The target was a PqqD family protein from Alphaproteobacteria.

Target sequence: MTETFLQTAEPNCSAEEFDGELVAINLETGIYFSIKASGAAIWADLNAGHSIETIRALASARGDLAVATDSFIQQLQDHGLMRRVDSAAVPSTAPSFAAFTDAVDLPELESFGDMQSLLLLDPVHEVDAEVGWPLAKKD

Starting minibinder: SALRRRRLEVERKLDGAGKVYKIVDRMLREAEAAGSDPDWIETVRKMLKKVALRMELHRIEIAQLREAEAEEAAAQ

In silico complex, binder last:
Amino acid sequence: MTETFLQTAEPNCSAEEFDGELVAINLETGIYFSIKASGAAIWADLNAGHSIETIRALASARGDLAVATDSFIQQLQDHGLMRRVDSAAVPSTAPSFAAFTDAVDLPELESFGDMQSLLLLDPVHEVDAEVGWPLAKKD
Amino acid sequence: SALRRRRLEVERKLDGAGKVYKIVDRMLREAEAAGSDPDWIETVRKMLKKVALRMELHRIEIAQLREAEAEEAAAQ
């Protein structure tokens, strides 16, 4: 069975924890995201080298968790926050997501577009409408 | 009040912008340490400057709204 591995889509994407909130950003889209609790555990587990299949197996404990987890992982890819990689790393610890299989918490990706015009890598706009600042135009 | 509701909304935007600033600043420092493409480094620097400007504009708006809220309260 071939396993699927995801990693943060560097260099355009990065994430940092702020007081229990994981904030992730994609500079290519200009959208940033808030991820808490079980979603943050999935994020950490994927970056530690656990496969999508491992995470899904844990989520199969409950139907609602399975649906939410599949949606969350799909959104990570659809928003370009994570990309598929050929992982050689073997995780040194069990998945942190295992602690959430009995929790009422469901993994969720909350999106924010209010910085989008400032974070575009290749903006097509010559004026930043929010602040009136012209965006740099490339050749 | 409408003024208070707007101020709280702008404070939430400032909080989010501050987090974005910290992430983009770290991305810049990592790119510089790695010797990344100079065009990428310059792009990230420009983004960081724009985020800093947006934060300053939010601070100004918050100060103006607080003053307006105080004037509204004094009129009652």
């Amino acid at each position: 069975m071939t396993e699927t591995f995801l990693q943060t889509a560097e260099p355009n994407c990065s994430a940092e924890e702020f007081d229990g909130e994981l904030v992730a950003i994609n500079l290519e889209t200009g959208i940033y995201f808030s991820i808490k609790a079980s979603g943050a555990a999935i994020w950490a587990d994927l970056n530690a080298g656990h496969s999508i299949e491992t995470i899904r197996a844990l989520a199969s404990a409950r139907g609602d968790l399975a649906v939410a987890t599949d949606s969350f992982i799909q959104q990570l890819q659809d928003h370009g926050l994570m990309r598929r990689v050929d992982s050689a790393a073997v995780p040194s610890t069990a998945p942190s997501f295992a602690a959430f299989t009995d929790a009422v918490d469901l993994p969720e990706l909350e999106s924010f577009g209010d910085m989008q015009s400032l974070l575009l890598l290749d903006p097509v706009h010559e004026v930043d409408a929010e602040v009136g600042w012209p965006l740099a135009k490339k050749d | 009040s409408a003024l208070r509701r707007r101020r709280l909304e702008v404070e939430r935007k400032l909080d989010g912008a501050g987090k974005v600033y910290k992430i983009v600043d770290r991305m810049l420092r990592e790119a510089e340490a790695a010797g990344s493409d100079p065009d990428w480094i310059e792009t990230v620097r420009k983004m960081l400057k724009k985020v800093a400007l947006r934060m300053e504009l939010h601070r100004i708006e918050i100060a103006q709204l607080r003053e307006a809220e105080a004037e509204e309260a004094a009129a009652q």

All structures here, and all gains, losses and ties, were computed rather than measured.

## Candidate 1

With lysine in place of the binder's Ile23 and serine in place of Leu53, predicted binding worsened sharply. Ile23, on helix 1, had nestled among target Ser14, Glu16, Phe18, Val23 and Ile25, while Leu53, on helix 2, met target Trp133. The variant could not be placed reliably. Burying a charge at 23 was a plausible cause, but neither mutation was tested alone.

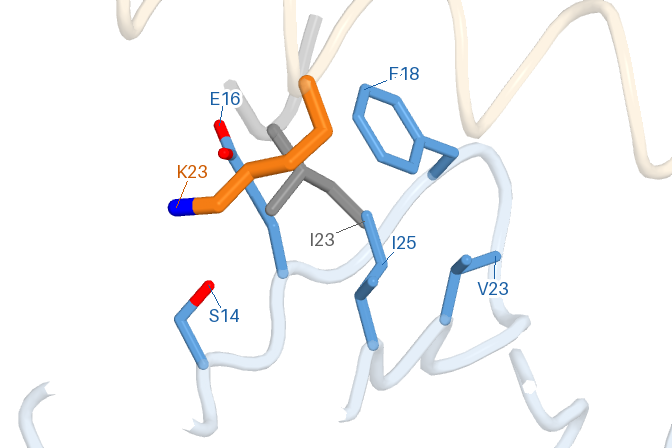
Lysine (orange) in place of Ile23 (gray), with target Ser14, Glu16, Phe18, Val23 and Ile25 in blue. Here and below, any dashes link polar atoms that lie close in one sampled model; a bond that most other predictions lack is treated as absent in the text.

## Candidate 2

Incorporating tyrosine in place of Lys50 was predicted to leave affinity about the same. This helix 2 position kept target Leu118, added Leu119 and Asp122, and hydrogen-bonded to the latter's backbone as the binder shifted. The extra contacts brought no clear benefit, and the starting design stayed.

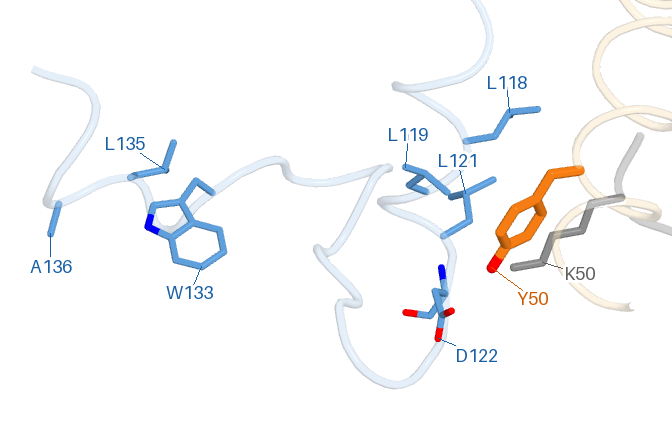
Tyrosine in place of Lys50, with target Leu118, Leu119 and Asp122.

## Candidate 3

With phenylalanine in place of both Lys22 and Met47, computed affinity improved over the best design so far. The binder shifted, and position 22 added target Glu16 to its Phe18 contact. Position 47 kept target Leu27 and Leu119 and traded Leu121 for Ile25 and Gly30, a largely nonpolar patch that may suit a ring. Both mutations were carried forward, their contributions not yet separated.

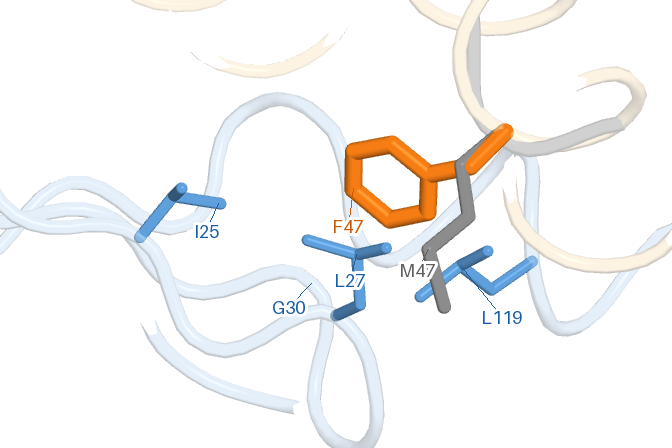
Phenylalanine in place of Met47, the old binder overlaid on the new pose, with target Ile25, Leu27, Gly30 and Leu119.

## Candidate 4

The variant with isoleucine in place of Leu53 maintained its predicted affinity. Leucine had rested against target Leu118, which isoleucine only grazed, and other binder residues lost contacts with target Asp114. These seemed to matter little, and Leu53 stayed.

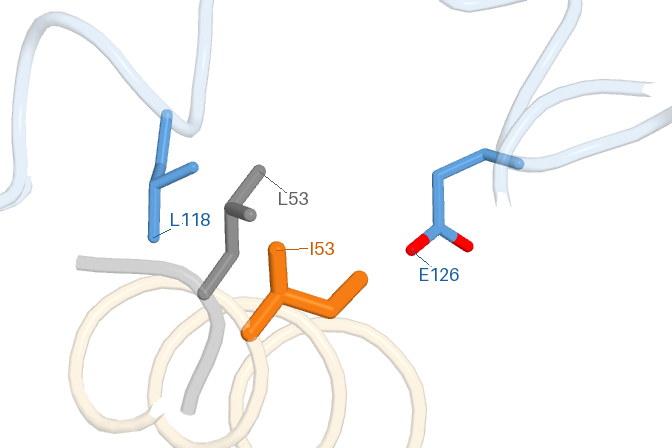
Isoleucine in place of Leu53, with target Leu118 and Glu126.

## Candidate 5

With leucine in place of Ala17, modelled binding improved. From helix 1, alanine had scarcely reached target Tyr32 and Met115, whereas leucine packed against both. The larger hydrophobic side chain probably filled a gap, and it was kept.

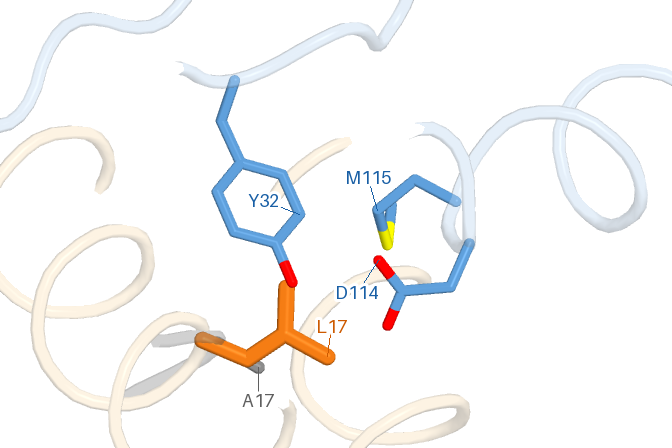
Leucine in place of Ala17, with target Tyr32, Asp114 and Met115.

## Candidate 6

Introducing aspartate in place of Lys46 was not expected to alter affinity. The helix 2 lysine had touched target Glu126, while aspartate merely brushed target Pro123. Tolerance of a reversed charge suggested that the lysine's contact contributed little. The mutation was not adopted.

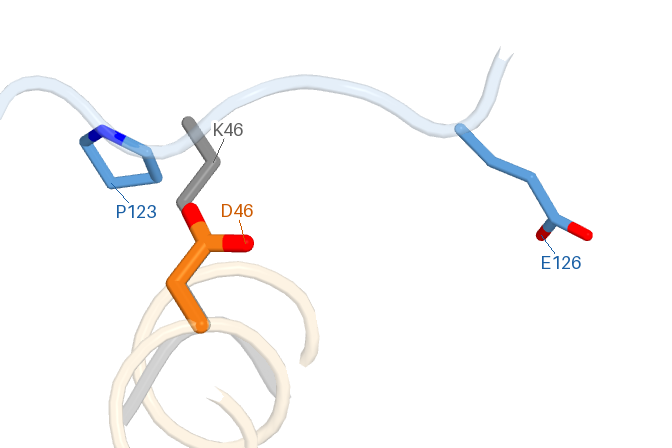
Aspartate in place of Lys46, with target Pro123 and Glu126.

## Candidate 7

With lysine back in place of Phe22, computed affinity was on par with the best design so far. Lysine kept target Phe18 and lost Glu16. This pointed to the binder's Phe47 as the likely source of the gain in candidate 3, though Phe22 remained in the design.

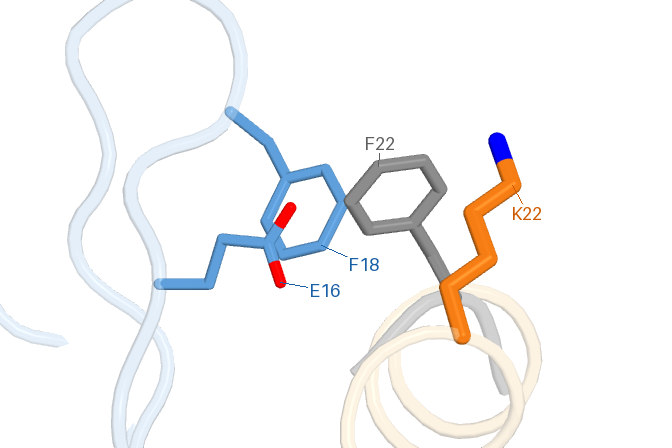
Lysine in place of Phe22, with target Glu16 and Phe18.

## Candidate 8

The variant with methionine in place of Lys50 and glutamine in place of Arg54 retained its predicted affinity. Methionine kept target Leu118 but lost Leu119. Glutamine lay against target Asp114, Met115 and Leu118 without arginine's hydrogen bonds to Ser117 and the Asp114 backbone. Those bonds appeared dispensable in this pairing, and neither mutation was kept.

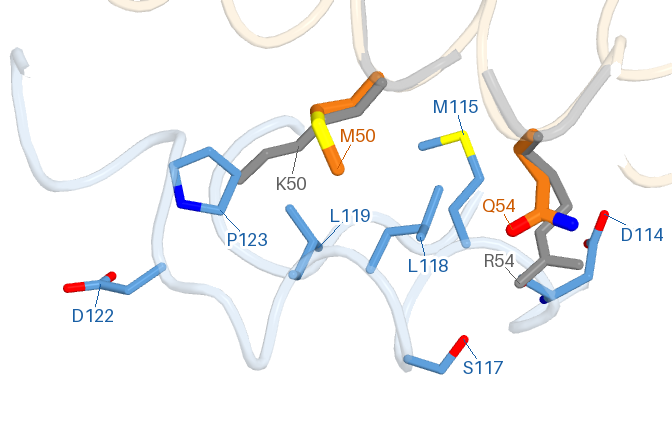
Methionine in place of Lys50 and glutamine in place of Arg54, with target Asp114, Met115, Ser117, Leu118 and Leu119.

## Candidate 9

With arginine in place of Glu56, predicted binding held. Neither side chain made lasting contact with the target from this helix 2 position, which probably explained why its charge made no difference. Glu56 stayed.

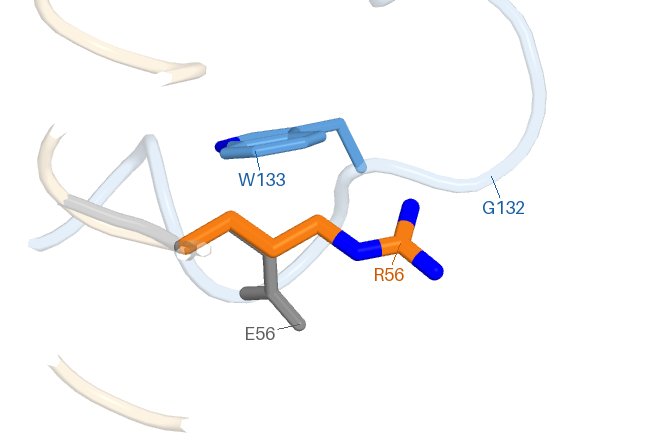
Arginine in place of Glu56, the old binder overlaid on the new pose, with target Gly132 and Trp133.

## Candidate 10

Incorporating glutamate in place of Phe47 was predicted to reduce affinity. The ring had spanned target Ile25, Leu27, Gly30, Met115 and Leu119, of which glutamate reached only Leu27. The binder's Val20 also lost target Ile25. A carboxylate likely suited this hydrophobic patch poorly, and Phe47 was retained.

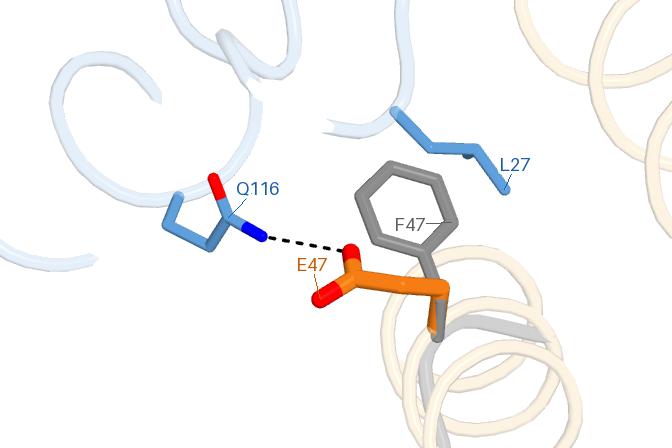
Glutamate in place of Phe47, the old binder overlaid on the new pose, with target Leu27 and Gln116.

## Candidate 11

With leucine in place of Gly16, computed affinity rose above that of the best design so far. Glycine had only skimmed target Tyr32, whereas leucine reached from helix 1 onto Tyr32, Ser34 and Phe112 in the target's strands. Covering this partly aromatic surface probably supplied the gain, and Leu16 was carried forward.

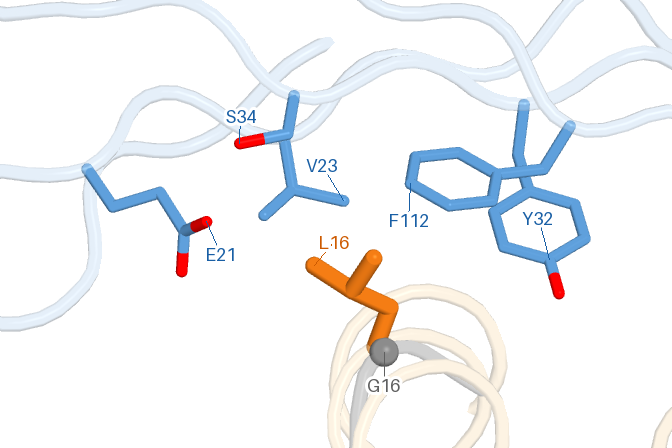
Leucine in place of Gly16, with target Tyr32, Ser34 and Phe112.

## Candidate 12

The variant with isoleucine in place of Lys46 kept its modelled affinity. In this background neither residue engaged the target consistently, so the added hydrophobic surface apparently had nothing to cover. Lys46 stayed.

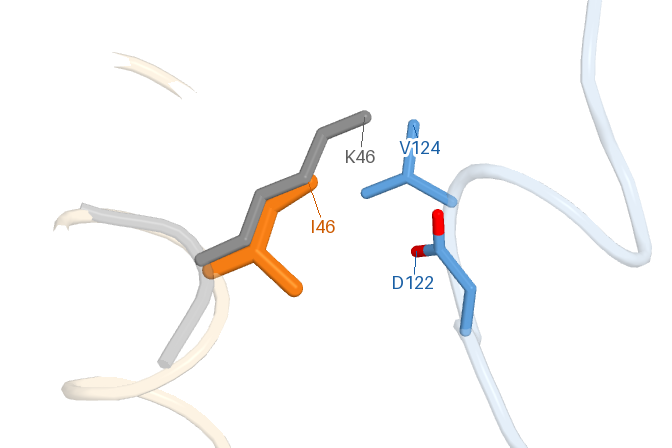
Isoleucine in place of Lys46, with target Asp122 and Val124.

## Candidate 13

With asparagine in place of Arg26, predicted binding held steady. The helix 1 arginine had formed a salt bridge with target Glu16 and hydrogen bonds to Ser14 and the Ala15 backbone, while asparagine made no stable contact. The cost of stripping water from these polar groups may have offset their bonds. The mutation was not kept.

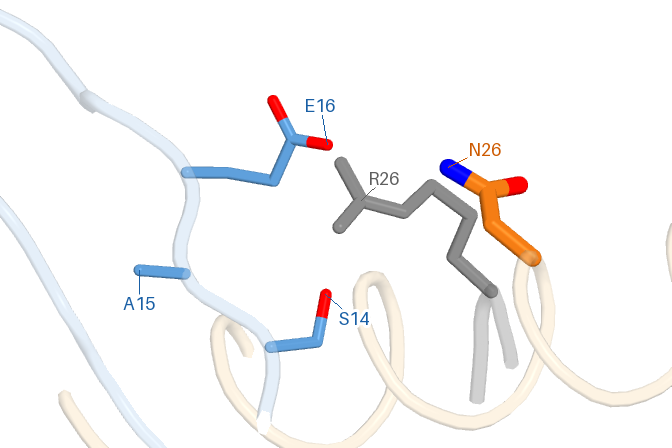
Asparagine in place of Arg26, with target Ser14, Ala15 and Glu16.

## Candidate 14

Putting tyrosine in place of Leu17 was expected to lower affinity. Tyrosine kept target Met115 and hydrogen-bonded to Asp114, but gave up Tyr32. Nearby, the binder's Leu16 lost target Ser34, and its Val20 moved from target Ile25 to Met115. The ring may have been too bulky for the space, and Leu17 stayed.

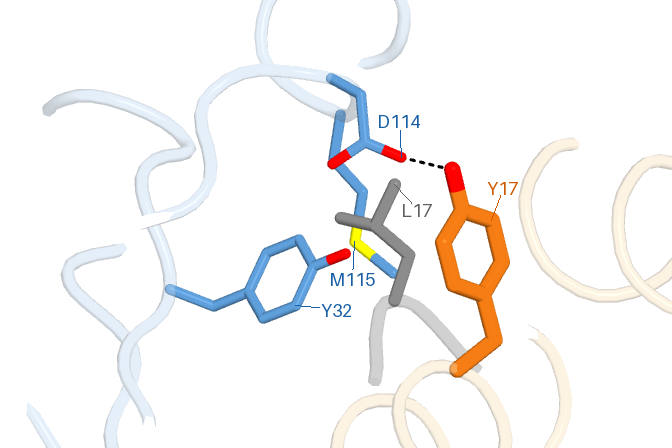
Tyrosine in place of Leu17, with target Tyr32, Asp114 and Met115.

## Candidate 15

With methionine in place of Leu16, computed affinity roughly matched the best design so far. Methionine preserved the contacts with target Tyr32, Ser34 and Phe112 and added Val23. Either hydrophobic side chain seemed able to cover the patch, and leucine was retained.

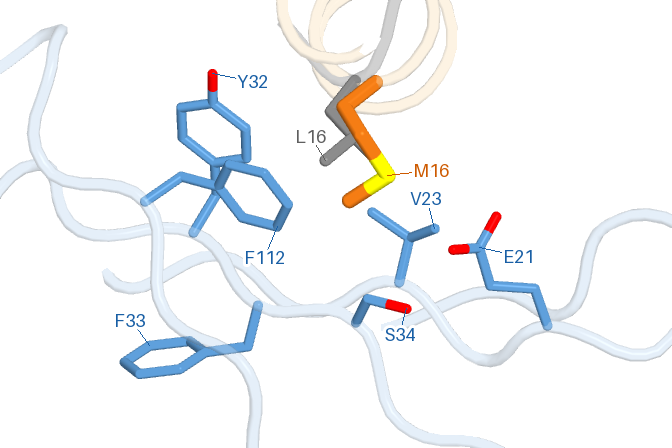
Methionine in place of Leu16, with target Val23, Tyr32, Ser34 and Phe112.

## Candidate 16

For the variant with leucine in place of Val44 and lysine in place of Leu53, both on helix 2, predicted affinity was maintained. Position 44 loosened its contact with target Leu27. Lysine still lay against target Leu118, perhaps through the nonpolar part of its chain. Neither mutation was adopted.

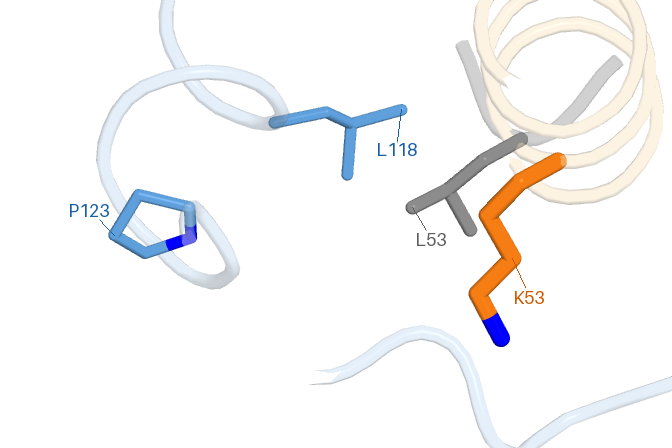
Lysine in place of Leu53, with target Leu118 and Pro123.

## Candidate 17

With glutamate in place of Arg26, modelled binding held. Arginine's salt bridge and hydrogen bonds gave way to a like charge beside target Glu16, while the binder's Lys50 gained a hydrogen bond to the backbone of target Leu121. Exposure to water could explain why both asparagine and glutamate were tolerated here. Arg26 stayed.

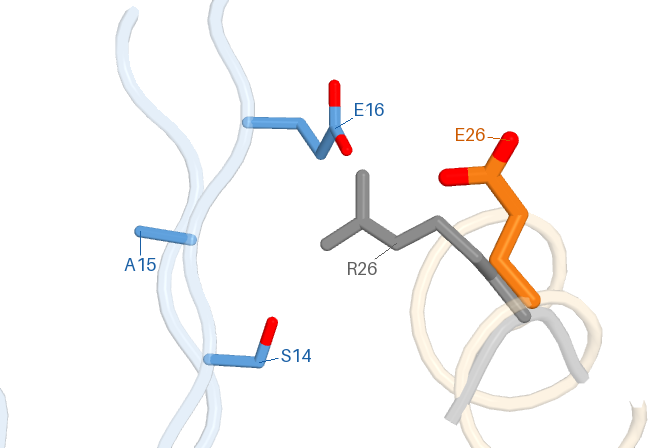
Glutamate in place of Arg26, with target Ser14, Ala15 and Glu16.

## Final design

The best design overall was candidate 11, which carried Leu16, Leu17, Phe22 and Phe47 and was predicted to bind far better than the start.

Final sequence: SALRRRRLEVERKLDLLGKVYFIVDRMLREAEAAGSDPDWIETVRKFLKKVALRMELHRIEIAQLREAEAEEAAAQ

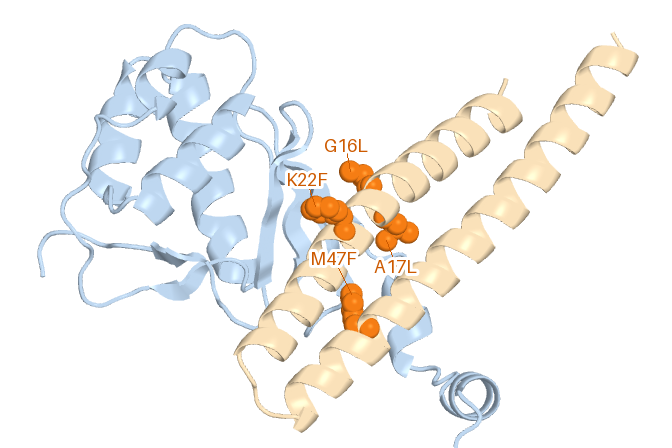
The final complex, with the target pale blue, the binder pale orange and the side chains that differ from the start as orange spheres.

## What the predictions favored

The predictions favored hydrophobic packing at three binder positions. Position 16 did well with leucine or methionine over target Tyr32, Ser34 and Phe112. Position 17 preferred leucine, against target Tyr32 and Met115, to either alanine or tyrosine. Position 47 appeared best served by phenylalanine, spanning target Ile25, Leu27, Met115 and Leu119. The binder's Ile23, on the target's strands, also looked worth preserving, although it was only changed alongside another mutation.

Binder positions 22, 26, 46, 50 and 56 tolerated the alternatives tried, as did 44 and 54 in paired mutations, and 53 accepted isoleucine or lysine. Hydrogen bonds and salt bridges were poor guides to predicted affinity. The predictions argued against glutamate at 47, probably against lysine at 23, and against a bulky polar ring at 17 or leaving 16 and 17 too small to pack against the target.